Nanobody Substitutions Against the Archaeal Ribosomal Protein uL13

The only tryptophan in this target sits in a loop at the edge of the binding site, flanked by an acidic and a basic residue. Beside that loop, helices offer methionines, leucines and a lysine to whatever docks there. The target is the large ribosomal subunit protein uL13 from Archaea, and the binder is a nanobody. Structures and outcomes here are all model predictions; none has been measured in an experiment.

Target sequence: MEKIYVDADMAIVGRLGTFVAKQLLRGSEVVVINSEKAIISGNSKMVVDNIRTLRQKGGSSQKGPKFPKLTDRLLKRMIRGMLPWDRAKGRDAFKRLRCFEGNPLTEEEQKKVKKLEMKVPAKYTTLKKVIELI
Starting nanobody sequence: QVQLQESGGGLVQPGGSLTLSCAASGYTFGGGPMGWFRQAPGKENEGVAAIATVFGITTYADSVKGRFTISRDNAKDTVYLRMNSLKPEDTAIYYCASNMFLDLDPEDAAYWGQGTQVTVSS

Here is the predicted structure of the unmutated complex.
Amino acid sequence: MEKIYVDADMAIVGRLGTFVAKQLLRGSEVVVINSEKAIISGNSKMVVDNIRTLRQKGGSSQKGPKFPKLTDRLLKRMIRGMLPWDRAKGRDAFKRLRCFEGNPLTEEEQKKVKKLEMKVPAKYTTLKKVIELI
Amino acid sequence: QVQLQESGGGLVQPGGSLTLSCAASGYTFGGGPMGWFRQAPGKENEGVAAIATVFGITTYADSVKGRFTISRDNAKDTVYLRMNSLKPEDTAIYYCASNMFLDLDPEDAAYWGQGTQVTVSS
Repeated sequence: MEKIYVDADMAIVGRLGTFVAKQLLRGSEVVVINSEKAIISGNSKMVVDNIRTLRQKGGSSQKGPKFPKLTDRLLKRMIRGMLPWDRAKGRDAFKRLRCFEGNPLTEEEQKKVKKLEMKVPAKYTTLKKVIELI
Repeated sequence: QVQLQESGGGLVQPGGSLTLSCAASGYTFGGGPMGWFRQAPGKENEGVAAIATVFGITTYADSVKGRFTISRDNAKDTVYLRMNSLKPEDTAIYYCASNMFLDLDPEDAAYWGQGTQVTVSS
């Protein structure tokens, strides 16, 4: 089982989450750092409003976990939404995911960190900002 | 066992609009992203749009950004593709897919609908 370290700083959540989900499904353990610095395209009002709107459409307002207060938990839940959670393979993959705020890694682990190359959008909102405004 | 049924295709003039629907059965909130692909005659299968189950994170192909909107009704297990400003190059069979990824790779989707034809012509 390979262990993969990924830096979420300025990483677009959709693209980051796809990479992480695919590595998890291949059997890898994945550690994500700097979760607070992951980004969603768009200005903060638009991003927050969209998240609020989609949270309201569930049909069962009292069931399920409340909105995460920490960015690592928020990112982890977003990645859960990119896994086939209705199958054991997806649930087992999710158990191999750990997200952190900031960088808790040792010097040796830091040498293994991958930074995904992606074009930064002109307008973006960090997960830190989402938590502050939501 | 996920089953997907598309509807809403048809013939439309350039500049027109259509909304496609995909009703899923056997799918749960934990099934992973759902989305739309299309295949024009003589072309390879192309990702159009996808939406994640948690917080509705979306992705779109560059060719449709600003014109198409994907949305999801979790209570009905239904995904919609609202297509505005349609062009002749949007003519294709549109397929709903589930248990897919937001990078729009058709090889990674687990379940597919039978397709609905969209034709955009003068």

Residues are numbered sequentially along each chain shown. The tryptophan is target Trp85, between Pro84 and Asp86. In the starting model, the binder's first loop (CDR1) lies near Trp85, Asp86 and Met82. Its second (CDR2) covers Met78, Arg77 and Gly81, and its third (CDR3) reaches Lys22, Thr18 and Met82. Each round below changes the template, the best design so far.

Problem: Round 1 applies I57T + D103N to the starting design. Ile57, in CDR2, rests against target Ile40 and Met78. Asp103, in CDR3, lies against Thr18 and forms a salt bridge with Lys22. What becomes of predicted binding?

Solution: It is much weaker, and the template is unchanged. The model finds no dependable placement for either new residue. A likely factor is that asparagine carries no charge to pair with Lys22, though the two substitutions are not separated here.

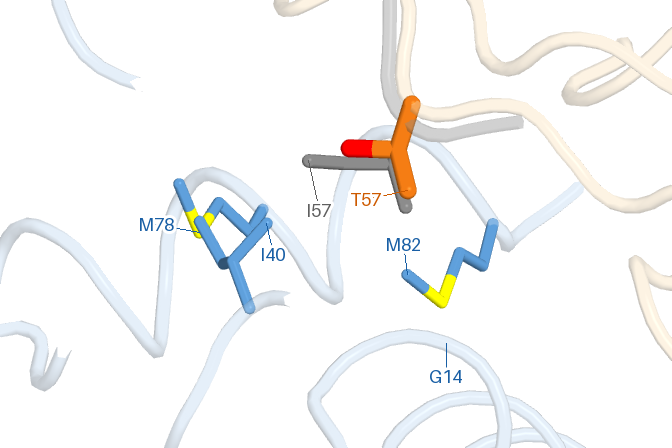
Close-up of I57T laid onto the earlier design's pose, with the old side chain gray, the new one orange and target residues Gly14, Ile40, Met78 and Met82 blue. Dashes in these pictures mark polar contacts in a single prediction; the text goes by what most predictions agree on, which may be fewer bonds.

Problem: Round 2 applies G30M + I57Q to the same template. Gly30, in CDR1, makes backbone-to-backbone hydrogen bonds with target Trp85 and Asp86, while Ile57 again covers Ile40 and Met78. Does the pair help or hurt?

Solution: The double variant is a poorer predicted binder, so the starting design stays in place. Neither new residue has a contact that can be trusted. Glutamine is polar where isoleucine met greasy side chains, which may contribute, but the pair alone cannot show which substitution matters more.

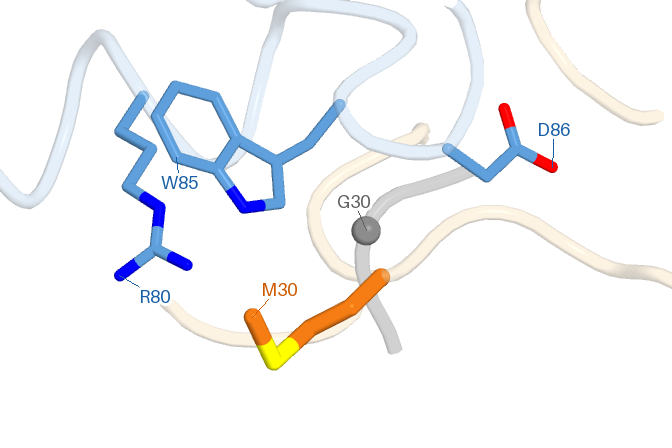
Close-up of G30M laid onto the earlier design's pose, with target residues Arg80, Trp85 and Asp86.

Problem: Round 3 applies G32S + L102I. Gly32, in CDR1, comes only lightly near target Gly81 and Leu83. Leu102, in CDR3, sits against Gly14 and Met82. How does the pair fare?

Solution: It is predicted to bind much worse, and the template is kept. The interface cannot be placed with confidence, so there are no new contacts to read. Isoleucine is as greasy as leucine but branched differently, so shape could matter at 102; the serine's share is unknown.

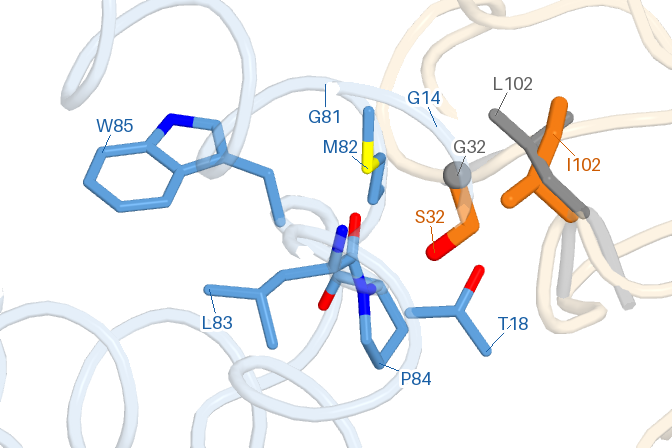
Close-up of L102I and G32S laid onto the earlier design's pose, with target residues Gly14, Thr18, Gly81, Met82, Leu83, Pro84 and Trp85.

Problem: Round 4 is a single substitution, A110E, late in CDR3. Ala110 has no lasting contact with the target. What does a longer, acidic side chain do here?

Solution: The modelled interface improves, and A110E is carried forward in the new template. Glu110 forms a salt bridge with target Arg87, and Ile57 now also reaches Met82. The Gly30 backbone bonds to Trp85 and Asp86 disappear from the model. Opposite charges meeting at Arg87 probably account for the gain.

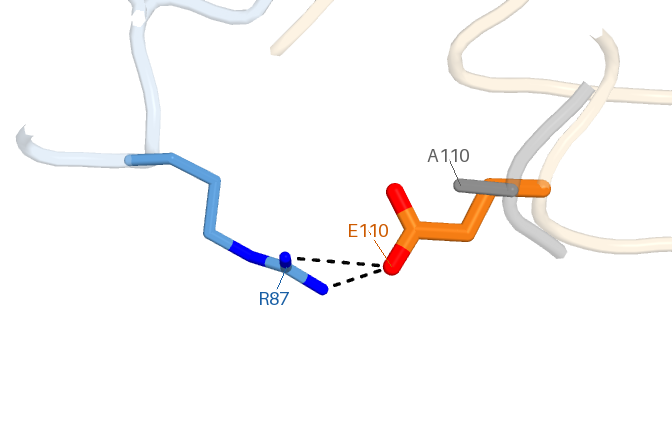
Close-up of A110E, with target residue Arg87.

Problem: Round 5 applies L102R + Y111W to the A110E template. Leu102 now lies against target Met82, and Tyr111, near the end of CDR3, hydrogen-bonds to Arg87. What follows?

Solution: Predicted binding is far weaker, and the template stands. Neither replacement can be positioned reliably. One plausible reason is that arginine puts a positive charge where a greasy leucine met a methionine. The effect of Trp111 remains hidden within the pair.

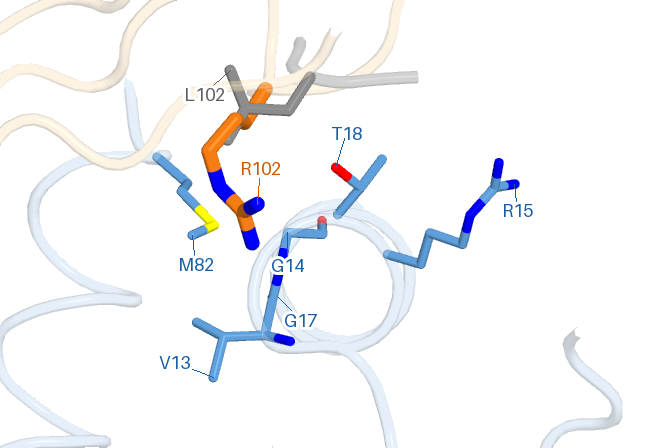
Close-up of L102R laid onto the earlier design's pose, with target residues Val13, Gly14, Arg15, Gly17, Thr18 and Met82.

Problem: Round 6 is P33I. Pro33, in CDR1, lies against target Met82. Can another nonpolar residue take its place?

Solution: The variant is predicted to bind worse, and proline is retained. Ile33 still meets Met82, and Leu102 even regains contact with Gly14. The contacts therefore do not explain the loss.

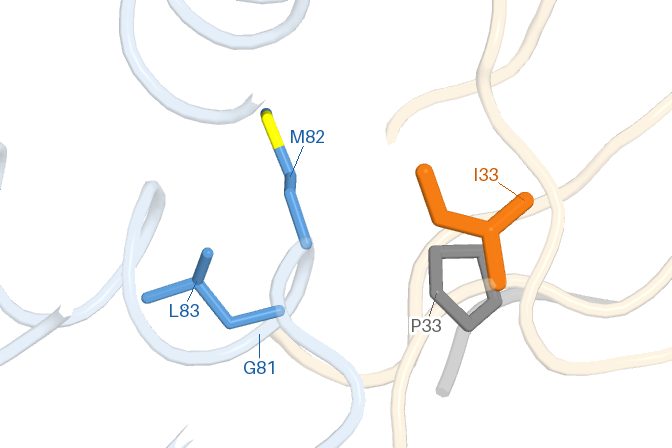
Close-up of P33I, with target residues Gly81, Met82 and Leu83.

Problem: Round 7 tests G30M alone. In the current template, Gly30 only grazes target Trp85. Does a much larger side chain change the result?

Solution: Hardly: predicted binding is about the same, and the template keeps its glycine. Met30 makes only slight contact with Trp85 and Asp86. A side chain that gains so little contact would be expected to have little effect.

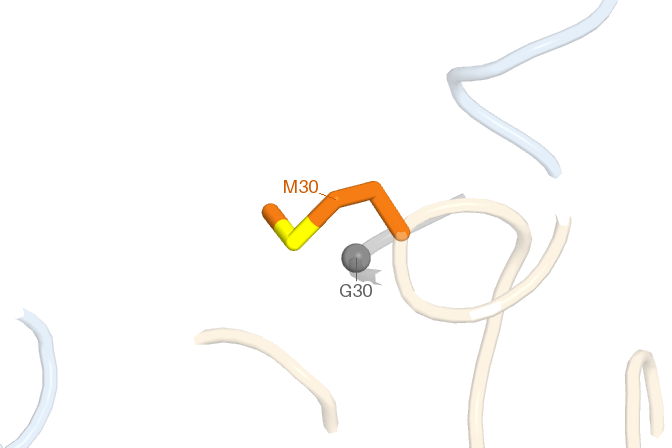
Close-up of G30M, with no target residue close enough to be drawn.

Problem: Round 8 applies G30W + F55W. Gly30 still grazes Trp85. Phe55, in CDR2, has a broad contact with target Arg55, Phe67, Leu74, Arg77 and Met78. Are two tryptophans an advantage?

Solution: No, the modelled interface deteriorates, and the template is unchanged. Trp30 makes backbone hydrogen bonds with Trp85 and Asp86. Trp55 keeps Arg55, Phe67 and Arg77 and adds Pro68, but loses Leu74 and Met78. The bulk of tryptophan may suit position 55 poorly, though the pair leaves this open.

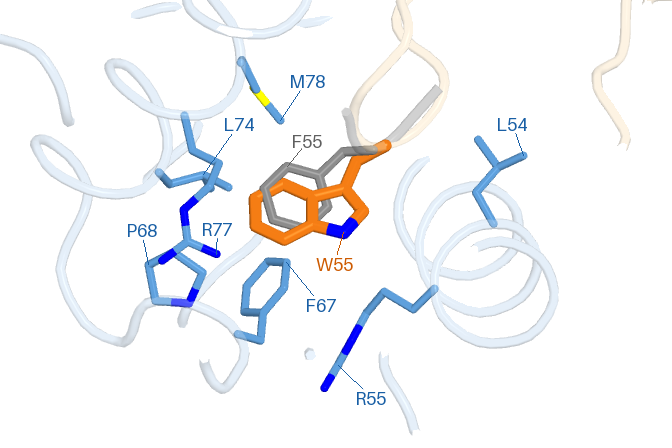
Close-up of F55W, with target residues Leu54, Arg55, Phe67, Pro68, Leu74, Arg77 and Met78.

Problem: Round 9 applies F55V + I57S, both in CDR2. Phe55 has the same broad contact as before, and Ile57 sits against target Met78 and Met82. What happens when both side chains shrink?

Solution: The double variant is a much poorer predicted binder and is set aside. The model gives no reliable position for Val55 or Ser57. Serine is small and polar, so lost greasy contact at 57 is a reasonable suspect, but valine's part cannot be separated.

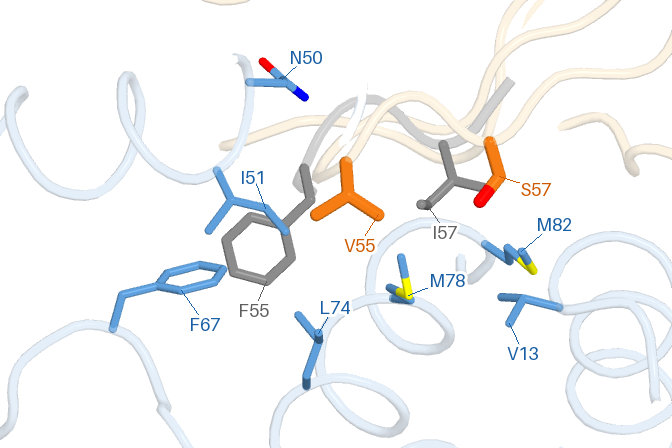
Close-up of F55V and I57S, with target residues Val13, Asn50, Ile51, Phe67, Leu74, Met78 and Met82.

Problem: Round 10 applies F55L + F101V. Phe55 is as described above; Phe101, in CDR3, lies against target Lys22 and Leu25. Can smaller nonpolar residues replace both aromatics?

Solution: Not as a pair: predicted binding is far weaker, and both phenylalanines stay. Neither new side chain settles into a believable contact. Valine is much smaller than phenylalanine and may leave Leu25 less covered, but either substitution could be responsible.

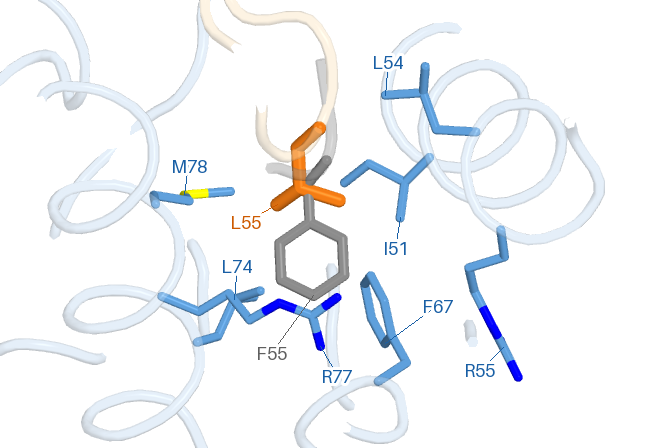
Close-up of F55L, with target residues Ile51, Leu54, Arg55, Phe67, Leu74, Arg77 and Met78.

Problem: Round 11 is N99G, in CDR3. Asn99 only skims target Pro84 and Asp86. Is its side chain needed?

Solution: Apparently not in this template, since predicted binding is essentially unchanged; asparagine is kept. Gly99 has no steady contact with the target. Elsewhere, Gly30 recovers its backbone bonds to Trp85 and Asp86, and Phe101 reaches Ala21. Little is lost, probably because Asn99 contributed little contact to begin with.

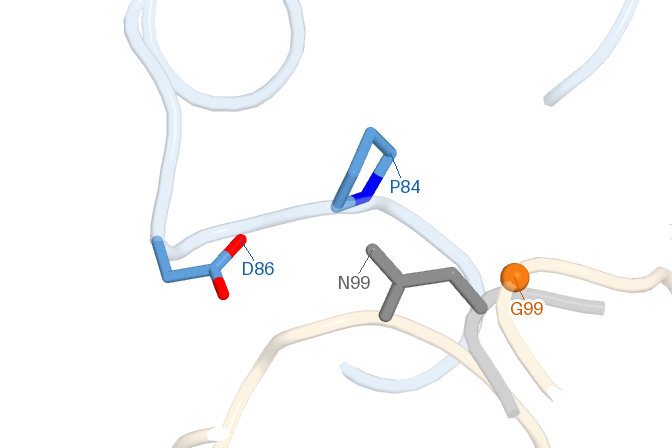
Close-up of N99G, with target residues Pro84 and Asp86.

Problem: Round 12 applies P33E + F55W. Pro33 touches target Met82, and Phe55 keeps its wide contact around Arg77 and Met78. How does this combination do?

Solution: It is predicted to weaken binding greatly, so the template is unchanged. No placement of Glu33 or Trp55 is convincing. Glutamate's charge is a poor match for greasy Met82, which may be part of the cause, but the pair does not assign the blame.

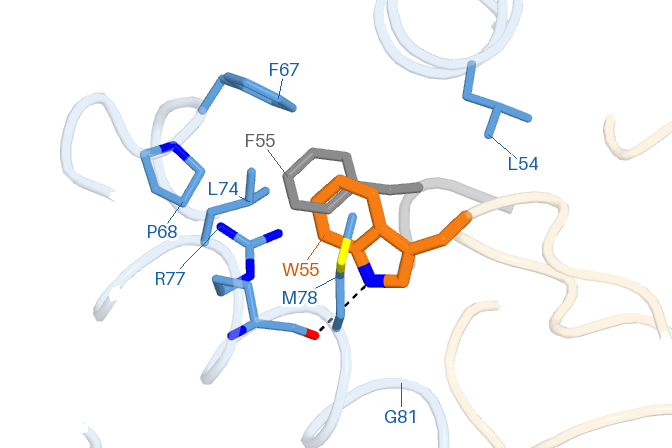
Close-up of F55W, with target residues Leu54, Phe67, Pro68, Leu74, Arg77, Met78 and Gly81.

Problem: Round 13 is D103E, which keeps the negative charge but lengthens the side chain. Asp103 touches target Thr18 and forms a salt bridge with Lys22. Is charge alone enough?

Solution: It is not: the variant is a far poorer predicted binder, and aspartate stays. Glu103 still touches Thr18, but its salt bridge with Lys22 is gone. Gly30 regains its backbone bonds to Trp85 and Asp86 and Phe101 reaches Ala21, while Phe55 loses Arg55. The missing salt bridge is the likeliest reason.

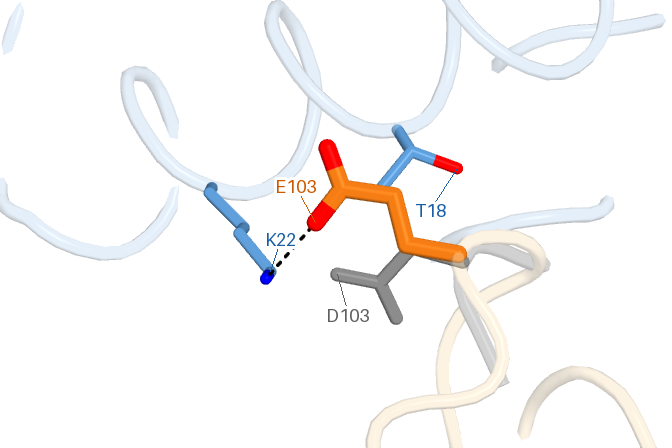
Close-up of D103E, with target residues Thr18 and Lys22.

Problem: Round 14 tests L102I by itself. Leu102 sits against target Met82. Does so modest a substitution matter?

Solution: It matters a great deal: predicted binding is much weaker, and leucine remains. The model offers no firm position for Ile102. With greasiness nearly equal, the difference in side-chain shape is the likely cause.

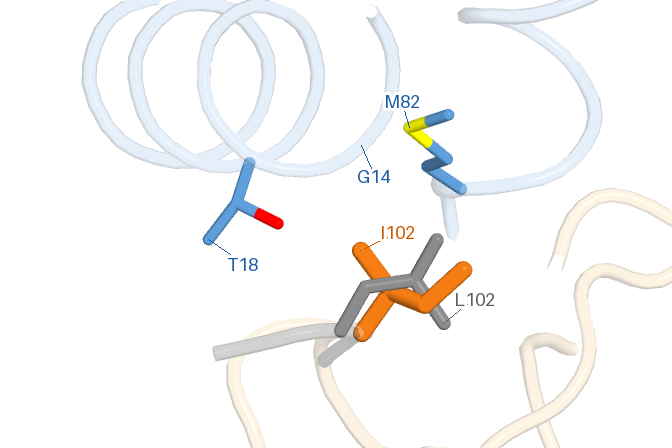
Close-up of L102I laid onto the earlier design's pose, with target residues Gly14, Thr18 and Met82.

Problem: Round 15 is I57Y. Ile57 lies against target Met78 and Met82. Does a larger, aromatic residue with a hydroxyl group do better?

Solution: It is predicted to bind worse, and isoleucine is kept. Yet Tyr57 touches Val13, Gly14, Ile40 and Met78, and its side chain hydrogen-bonds to the backbone of Gly14. Gly30 also regains its backbone bonds to Trp85 and Asp86, while Phe55 loses Arg55. On balance, the contacts do not account for the decline.

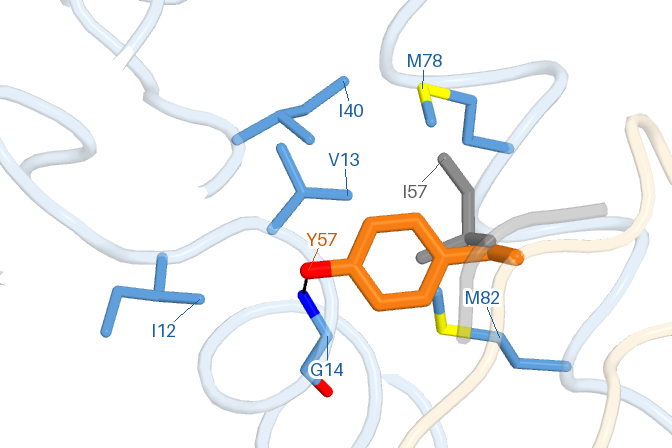
Close-up of I57Y, with target residues Ile12, Val13, Gly14, Ile40, Met78 and Met82.

Problem: Round 16 applies T53S + Y111W. Thr53, in CDR2, hydrogen-bonds to the backbone of target Gly81 through both its own backbone and its side chain. Tyr111 hydrogen-bonds to Arg87. What does the pair do?

Solution: Predicted binding is far stronger, and both substitutions enter the template. Ser53 keeps both bonds to Gly81, whereas Trp111 only brushes Arg87. Binder Tyr27 now touches Asp86, and Asn99 touches Pro84. Serine retains the hydroxyl group, which fits the preserved bonding, but the contacts do not fully explain so large a gain or divide it between the two.

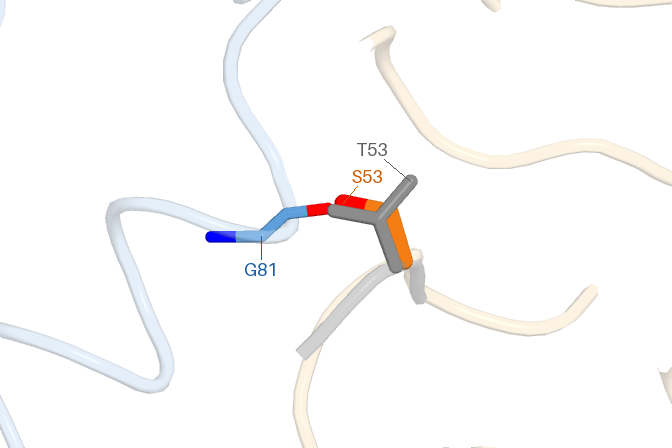
Close-up of T53S, with target residue Gly81.

Problem: Round 17 applies F55I + D105R. Phe55 covers target Arg55, Phe67, Leu74, Arg77 and Met78. Asp105, in CDR3, has no lasting contact. Is the new template improved?

Solution: Yes, the pair is predicted to strengthen binding, and both substitutions are adopted. Ile55 has a narrower contact, with Ile51, Arg77 and Met78, while Arg105 lies near the like-charged Lys22. Gly30 regains its backbone bond to Asp86, Pro33 reaches Gly81, and Ile57 reaches Ile40. Ile55 remains nonpolar against Met78, which may help, but the pair's gain cannot be assigned.

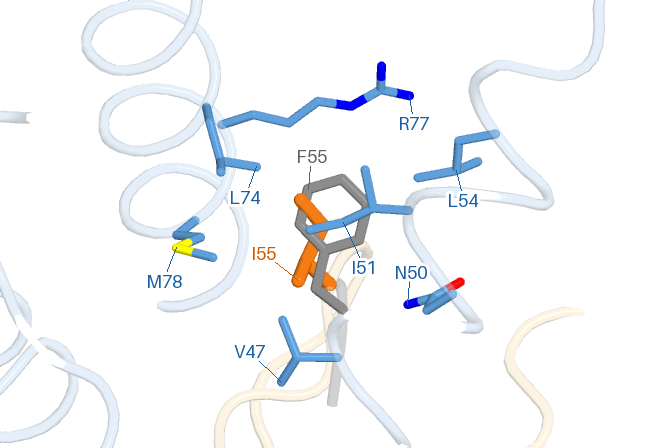
Close-up of F55I, with target residues Val47, Asn50, Ile51, Leu54, Leu74, Arg77 and Met78.

The best design overall is the one from round 17. It carries T53S + F55I + D105R + A110E + Y111W and is predicted to bind far better than the starting nanobody.

Final nanobody sequence: QVQLQESGGGLVQPGGSLTLSCAASGYTFGGGPMGWFRQAPGKENEGVAAIASVIGITTYADSVKGRFTISRDNAKDTVYLRMNSLKPEDTAIYYCASNMFLDLRPEDAEWWGQGTQVTVSS

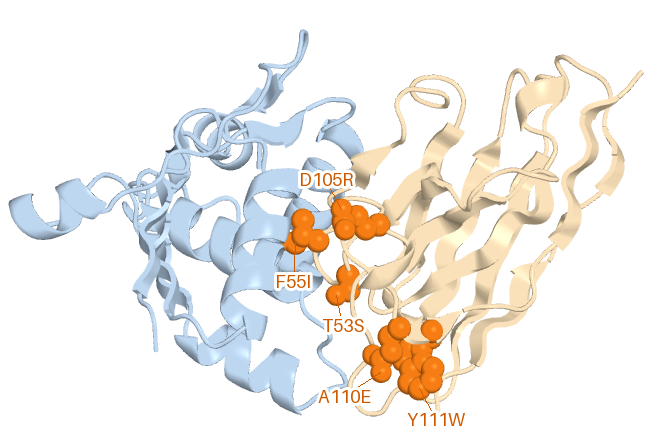
The whole final complex, with the target pale blue, the binder pale orange and the side chains that differ from the start shown as orange spheres.

What does this target want from a binder? The predictions favor a nonpolar center bordered by well-placed charges. At position 57, isoleucine is the best choice seen, meeting target Val13, Ile40, Val47, Met78 and Met82. Tyrosine loses on its own, and threonine, glutamine and serine each appear in losing pairs. Position 102 favors leucine against Met82: isoleucine alone is much worse, and arginine falls in a losing pair. At 33, proline is preferred; isoleucine alone is worse, and glutamate appears only in a losing pair.

Charge needs precision as well as sign. Aspartate at 103 pairs with Lys22; glutamate alone loses that salt bridge and much predicted strength, and asparagine belongs to a losing pair. Asp108 also pairs with Lys22 but is never varied. Glutamate at 110, tested alone, is favored opposite Arg87.

Position 53 suits a small hydroxyl residue that bonds to the backbone of Gly81; serine and threonine both do so. At 55, isoleucine belongs to a winning pair, while valine, leucine and tryptophan appear only in losing ones, so its preference is not isolated. The same caution covers Arg105, Trp111 and the phenylalanine at 101.

Position 30 tolerates methionine, and 99 tolerates glycine, each with little predicted change. Both were tested in an earlier template, however, and in the final model Asn99 touches Pro84 and hydrogen-bonds to Asp86. It is therefore safer to keep it. The main things to avoid are polar residues at 57, any loss of the 103 salt bridge, and even subtle reshaping at 102.